The antibody Fv covers a mostly helical surface of a carrier domain-containing protein from Piscirickettsiaceae, where exposed hydrophobic side chains lie among polar and charged ones. All structures and binding effects described here are predictions, not measurements.

Target sequence: MTQSAQTLTDIEAALIECIQDSAGQQGTLTSTSNFVQSGLLDSFAILSLIMQLEQQFAIKFTIDELANTELQTVSGMAQAIADKLAQNASN

Starting design: VH: EVQLVESGGGLVQPGGSLRLSCAASGFDVGQNLVHWVRQAPGKGLEWVAVILRKLGITAYADSVKGRFTISADTSKNTAYLQMNSLRAEDTAVYYCARGISELELFMEYWGQGTLVTVSS VL: DIQMTQSPSSLSASVGDRVTITCRASQDVSDKLAWYQQKPGKAPKLLIYSADTLQSGVPSRFSGSGSGTDFTLTISSLQPEDFATYYCQQSYKGSLTFGQGTKVEIK

Modelled complex:
């Protein structure tokens, strides 16, 4: 089970690090920034990021989830990851 | 039943253009990664391009960047490969393919292929 | 790009033989590797994905192993329908490259 505040902070930090590595430390990234539509990442980098997150956290995303603009922010994606980790633990 | 049918191949001179079509049935082309893979006569497989239309994602092999454009028309459930500035080394059978699931890059479903011959 | 090198480039084998084909990646691709079979004039067919997972409908004589940079496709008892060309393909972090192929011929 995730400990929600600490786990979310760790997930957000990992996500920010992955995005900044791909973007080369350009631009200001906040938890509410849309990292899909912002132009920080090219199309291939976005696909690469999604695959990296699925591998790192052992989770799967659907296209409908990823198309939801709320999940295209650091905070939204971190919450979705936390929810998936909690669901996996309860099985 | 998932099916992919390529069309639009043919003979074209170097420097010319062709547009290939990949008509899909049994799934929504906009909701899935759709690939183009080519195979020169007697040679191996070479990945060419991928699109995930719903997210606006495209990617290309270095050998075709700047010359080829992948796109999709969800109303016709069809993906396209626009090939410009064609070269002799672009001669190949072109396959379109779809992964096992929406975001999977391993290709389970393949079309029959369409031959592109670039020759003067 | 990640380079995928298959060995051998071709081999001759008899029905009933155990056949082993290897694929080496130029860098770590985790378990993101697939194996395809292709017969002349046909589209490739997915055999194995995620290094060791057998695709539905593929005979159990096919198996895959490996992780990181070194991968193996094994056919435990070669059948007449298994004479074909085999390709590995990596998909690590959205990148896609195929090996150059291994042709398995009748001896």
């Amino acid at each position: 089970m995730t400990q929600s505040a600490q786990t979310l902070t760790d997930i957000e930090a990992a996500l920010i690090e992955c995005i900044q590595d791909s973007a080369g430390q350009q631009g200001t990234l906040t938890s509410t920034s849309n990292f899909v539509q912002s132009g920080l990442l090219d199309s291939f980098a976005i696909l690469s990021l999604i695959m990296q997150l699925e591998q790192q956290f052992a989770i799967k995303f659907t296209i409908d989830e990823l198309a939801n603009t709320e999940l295209q922010t650091v905070s939204g994606m971190a919450q979705a990851i936390a929810d998936k980790l909690a669901q996996n633990a309860s099985n | 039943e998932v099916q992919l049918v390529e069309s639009g191949g043919g003979l074209v001179q170097p420097g010319g253009s062709l547009r290939l079509s990949c008509a899909a049935s049994g799934f929504d082309v906009g909701q899935n990664l759709v690939h183009w893979v080519r195979q020169a006569p007697g040679k191996g497989l070479e990945w060419v391009a991928v699109i995930l239309r719903k997210l606006g994602i495209t990617a290309y092999a270095d050998s075709v960047k700047g010359r080829f454009t992948i796109s999709a028309d969800t109303s016709k459930n069809t993906a396209y490969l626009q090939m410009n500035s064609l070269r002799a080394e672009d001669t190949a059978v072109y396959y379109c393919a779809r992964g096992i699931s929406e975001l999977e890059l391993f290709m389970e479903y393949w079309g029959q292929g369409t031959l592109v011959t670039v020759s003067s | 790009d990640i380079q995928m090198t298959q060995s051998p480039s071709s081999l001759s084998a008899s029905v009933g033989d155990r056949v082993t084909i290897t694929c080496r990646a130029s860098q770590d691709v985790s378990d993101k590797l697939a194996w395809y079979q292709q017969k002349p004039g046909k589209a490739p067919k997915l055999l194995i994905y995620s290094a060791d997972t057998l695709q539905s409908g593929v005979p159990s004589r096919f198996s895959g192993s490996g992780s990181g940079t070194d991968f193996t496709l094994t056919i435990s008892s070669l059948q007449p329908e298994d004479f074909a060309t085999y390709y590995c393909q990596q998909s690590y972090k959205g990148s896609l490259t195929f090996g150059q192929g291994t042709k398995v011929e009748i001896k």

Numbering is sequential along each chain rather than by an antibody scheme. Binder residues are labelled heavy or light, and all others belong to the target. Each variant is compared with its parent, the best design so far.

## Variant 1: Three heavy loops

Heavy L33F, L52K and E102I alter all three heavy CDRs. Heavy Leu33 rests on target Leu47, while heavy Leu52 and Glu102 contact target Ile63, the glutamate also hydrogen-bonding to its backbone. Predicted binding is much weaker. No reliable pose emerges, so disruption around Ile63 is only a plausible explanation.

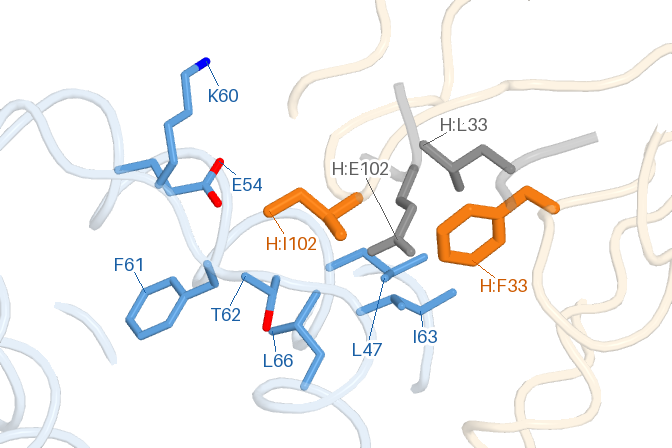
Heavy E102I and L33F near target Leu47 and Ile63, with old side chains gray, new ones orange and target residues blue. Each close-up shows one of several predicted models, with close polar atoms joined by dashes; the description keeps to bonds found in a majority of the models.

## Variant 2: Heavy 56 and 105, light 95

Heavy G56T and light S95V replace residues that graze target Ser43 and Phe44, respectively, and heavy L105M replaces a leucine lying against Met51. The variant ranks about the same, and the parent stays. The threonine's backbone hydrogen-bonds to Ser43, the methionine adds Leu47, and the valine packs against Phe44, all without evident benefit.

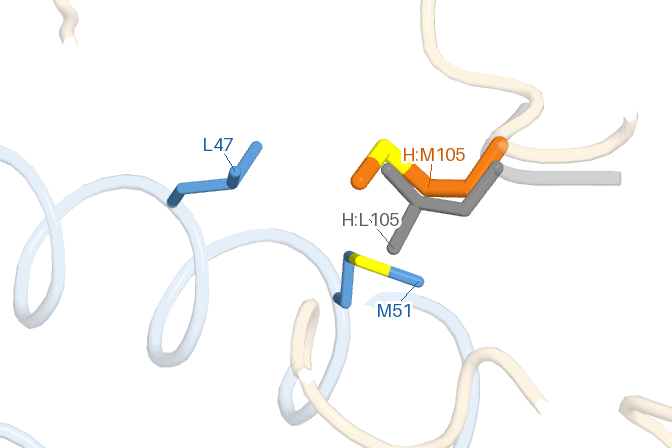
Heavy L105M beside target Leu47 and Met51.

## Variant 3: Light 32 and 94

Light K32F replaces a lysine that brushes Gln55, and light G94K a glycine in marginal contact with Phe44, Ser48 and Met51. The pair is expected to enhance affinity, and this variant becomes the parent. Light Phe32 lies across target Met51, Gln52 and Gln55, whereas light Lys94 only grazes Phe44. The ring's broad packing is the likelier cause, although neither substitution is tested alone.

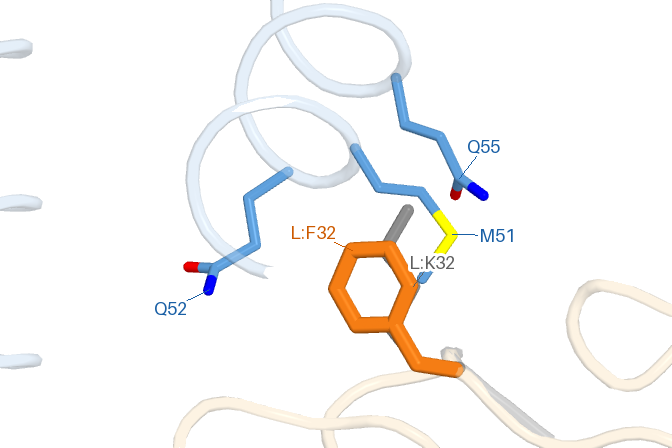
Light K32F with target Met51, Gln52 and Gln55, the old binder overlaid on the new pose.

## Variant 4: Heavy 52 and 106, light 91

Heavy L52K replaces a leucine touching Leu47 and Ile63, heavy F106T a ring against Met51, and light S91D a serine whose backbone bonds to Ser48. The variant ranks much lower and cannot be placed reliably on the target. Bringing charges close to a hydrophobic patch may carry a heavy desolvation cost.

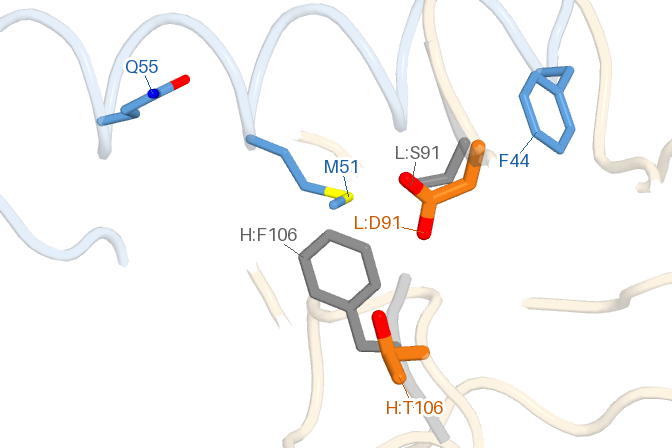
Light S91D and heavy F106T near target Phe44, Met51 and Gln55.

## Variant 5: Heavy 106, light 31 and 91

Heavy F106V and light S91R revisit the contacts with Met51 and Ser48, while light D31P changes an aspartate that skims Gln55. Predicted binding is essentially unchanged, so the parent remains. Heavy Val106 loses Met51, but light Arg91 packs there and light Pro31 meets Gln55, which may compensate.

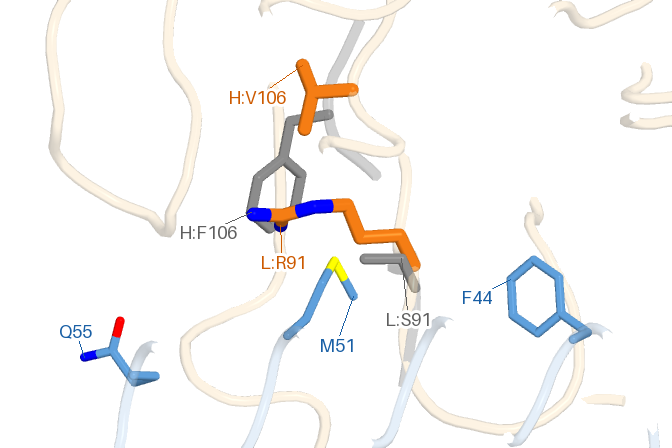
Light S91R and heavy F106V near target Phe44, Met51 and Gln55.

## Variant 6: Heavy 55, light 92 and 95

Heavy L55S replaces a leucine covering Leu66 and Ala67, light Y92E a tyrosine against Gln52, and light S95Q a serine grazing Phe44. This is expected to be a much weaker binder. Light Glu92 hydrogen-bonds to Gln52 and, through its backbone, Ser48, but heavy Ser55 hardly reaches the target. The new polar contacts probably cannot repay the lost packing.

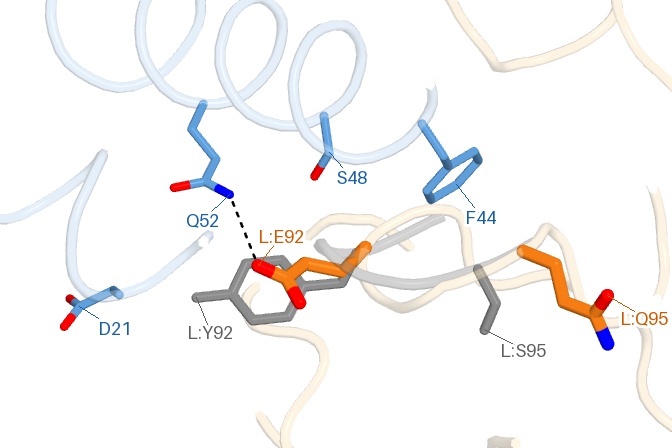
Light Y92E and S95Q with target Asp21, Phe44, Ser48 and Gln52.

## Variant 7: Heavy 31 and 105, light 93

The substitutions are heavy Q31K, heavy L105F and light K93R. Heavy Gln31 brushes Ile63 and Asp64, and heavy Leu105 contacts Phe44, Leu47, Ser48 and Met51. Light Lys93 forms a salt bridge with Asp21 and bonds through its backbone to Ala45 and Ser48.

Predicted binding is stronger, and all three are carried forward. Heavy Lys31 forms a salt bridge with Asp64, and heavy Phe105 keeps the leucine's partners. Light Arg93 trades the Asp21 salt bridge for hydrogen bonds to Ser22 and the Asp21 backbone. Charge pairing, fuller packing and arginine's multiple donors could each contribute.

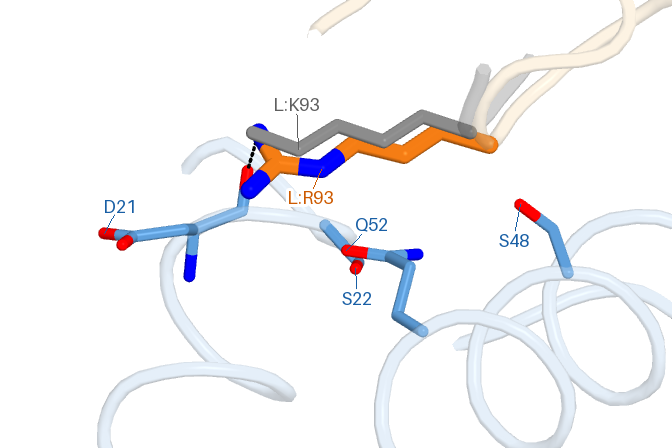
Light K93R among target Asp21, Ser22, Ser48 and Gln52.

## Variant 8: Heavy 104, light 92

Heavy E104S shortens a glutamate that skims Met51, and light Y92L replaces a tyrosine that packs against and hydrogen-bonds to Gln52. The pair is expected to reduce affinity. Heavy Ser104 has no lasting contact, and light Leu92 still touches Gln52 but hydrogen-bonds to Ser48 instead, through its backbone. Heavy Leu103 also loses Ile50 and Met51, which may explain part of the decline.

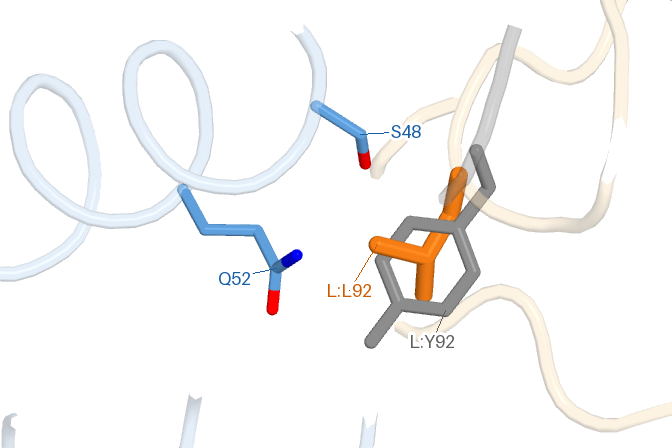
Light Y92L beside target Ser48 and Gln52.

## Variant 9: Heavy 54 and 104, light 31

Heavy K54E reverses the charge of a lysine that contacts Ile63 and pairs with Asp64. It comes with heavy E104S, near Met51, and light D31N, at a hydrogen bond to Gln55. The variant ranks lower. The Gln55 bond survives, but heavy Glu54 loses the salt bridge and scarcely reaches Ile63. An acid probably suits the neighbourhood of Asp64 poorly.

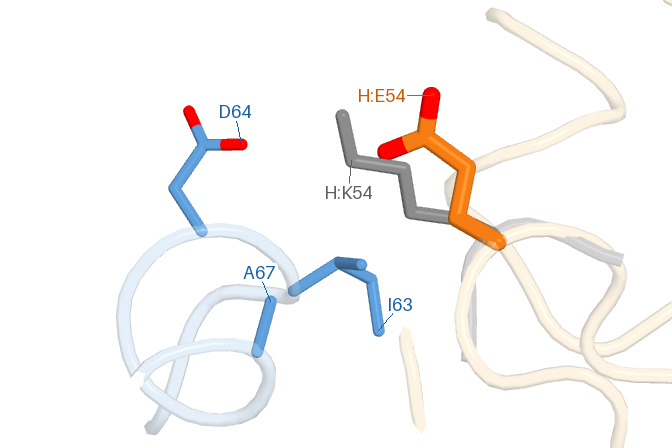
Heavy K54E near target Ile63, Asp64 and Ala67.

## Variant 10: Light 30 and 95

Light S30I and S95F enlarge serines that brush target Gln55 and Phe44, respectively. The result is far inferior by the score. Neither new side chain gains packing, while heavy Trp47 loses Phe44 and heavy Lys54 loses its salt bridge. The added bulk may shift how the Fv sits.

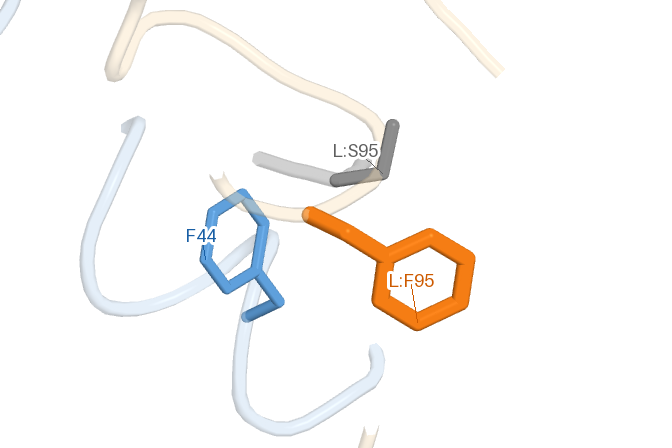
Light S95F beside target Phe44.

## Variant 11: Heavy 105, light 93 and 94

Heavy F105L, light R93K and light K94G restore starting residues. In the parent, the phenylalanine spans Phe44 to Met51, the arginine's side chain engages Asp21 and Ser22, and the lysine grazes Ser22 and Phe44. Predicted binding is much weaker. Light Lys93 regains the Asp21 salt bridge and the light Gly94 backbone bonds to Ser48, but the Ser22 bond disappears and heavy Leu105 misses Ser48. This suggests that the parent's residues help as a group, without singling one out.

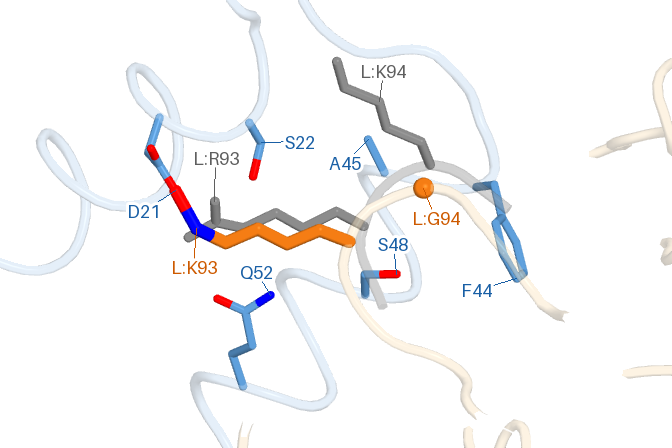
Light R93K and K94G with target Asp21, Ser22, Phe44 and Ser48.

## Variant 12: Heavy 52 and 55, light 93

Heavy L52G and L55R replace leucines that together cover Ile63, Leu66 and Ala67, and light R93Q replaces the arginine at Asp21 and Ser22. The variant ranks far lower, with no trustworthy pose. As in variants 1 and 4, losing heavy Leu52 is a possible cause, though it never changes alone.

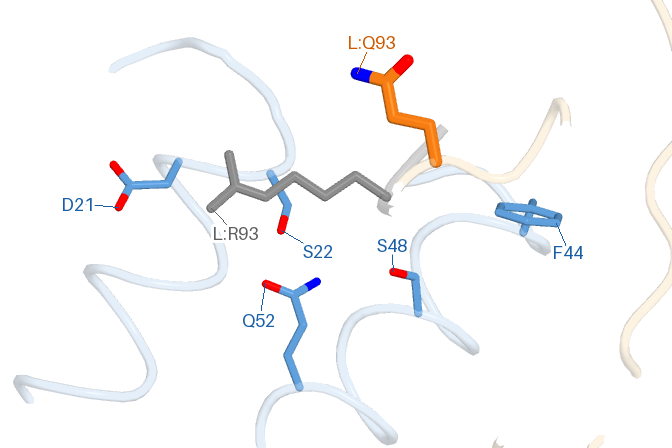
Light R93Q near target Asp21, Ser22 and Ser48, with the variant overlaid on the parent's pose.

## Variant 13: Light 95 and 96

Light S95L and L96F converge on target Phe44, which the serine skims and the leucine packs against. Together they are expected to reduce affinity greatly. Both new side chains contact Phe44, but heavy Phe105 loses it, and heavy Leu103 moves from Ile50 and Met51 to Phe61 and Leu66. Crowding may displace CDR-H3.

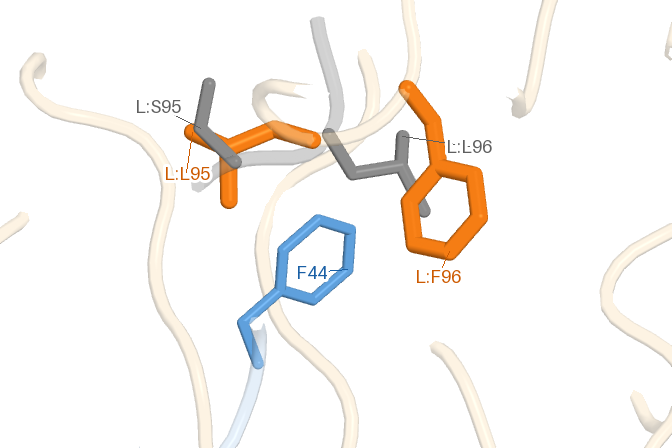
Light L96F and S95L around target Phe44.

## Variant 14: Heavy 101 and 104, light 91

Heavy S101E changes a serine with no lasting target contact, heavy E104S a glutamate grazing Met51, and light S91G a serine brushing Phe44 and Ser48. The variant ranks higher and becomes the parent. Heavy Glu101 forms a salt bridge with target Lys60, despite lying near target Glu54, while the other new residues make little or no contact. That bridge is a plausible source of the gain, but its effect is not isolated.

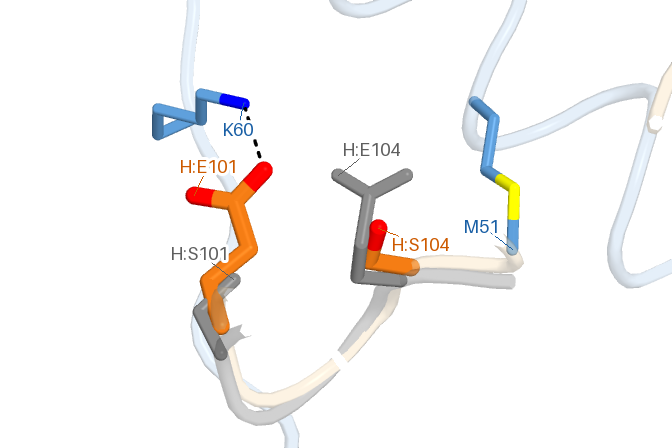
Heavy S101E and E104S with target Met51 and Lys60.

## Variant 15: Heavy 54 and 103

Heavy K54R exchanges the lysine at Ile63 and Asp64, and heavy L103Q replaces a leucine against Ile50, Met51 and Ile63. This is expected to be a much weaker binder. The arginine preserves the lysine's contacts, but the glutamine keeps only Met51. Heavy Glu101 also loses its salt bridge, and heavy Glu102 its hold on Ile63. A polar amide in a hydrophobic site seems the likelier cause.

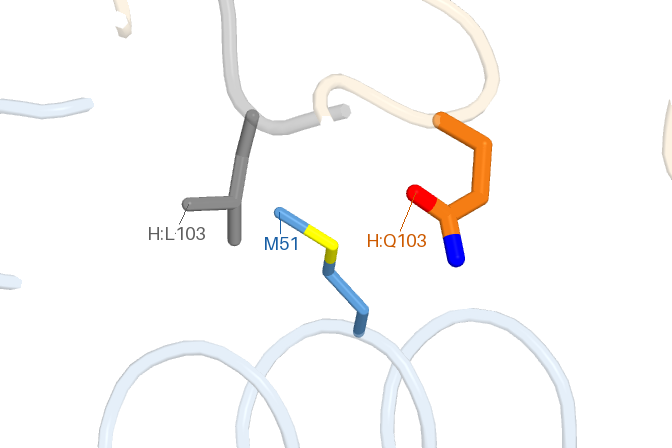
Heavy L103Q beside target Met51, the old binder overlaid on the new pose.

## The resulting design

Variant 14 is the best overall and ranks far above the start. It carries heavy Q31K, S101E, E104S and L105F, with light K32F, S91G, K93R and G94K.

Final design: VH: EVQLVESGGGLVQPGGSLRLSCAASGFDVGKNLVHWVRQAPGKGLEWVAVILRKLGITAYADSVKGRFTISADTSKNTAYLQMNSLRAEDTAVYYCARGIEELSFFMEYWGQGTLVTVSS VL: DIQMTQSPSSLSASVGDRVTITCRASQDVSDFLAWYQQKPGKAPKLLIYSADTLQSGVPSRFSGSGSGTDFTLTISSLQPEDFATYYCQQGYRKSLTFGQGTKVEIK

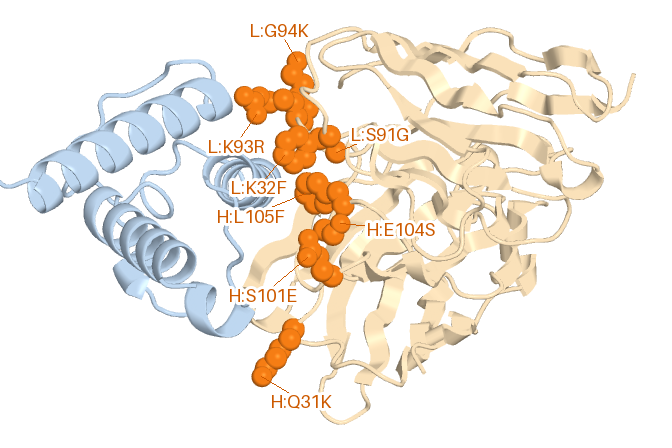
The final complex, with the target pale blue, the binder pale orange and side chains that differ from the start as orange spheres.

The predictions favor a hydrophobic centre. Leucines at heavy 33, 52, 55 and 103 cover target Leu47, Ile50, Ile63 and their neighbours, and light Leu96 meets Phe44. Aromatic rings at heavy 105, light 32 and light 92 suit the helix running from Phe44 to Gln55.

Around that centre, they favor complementary polar groups: lysines at heavy 31 and 54 for Asp64, glutamates at heavy 101 for Lys60 and heavy 102 for the Ile63 backbone, and arginine at light 93 beside Ser22 and Gln52.

Because substitutions always come in groups, each preference is an inference. With that caution, the predictions argue against polar or tiny replacements for the leucines at heavy 52, 55 and 103, an acid at heavy 54, and loss of light Tyr92. They also disfavor extra bulk beside Phe44: valine at light 95 is tolerated, but every variant with a larger residue there ranks much lower.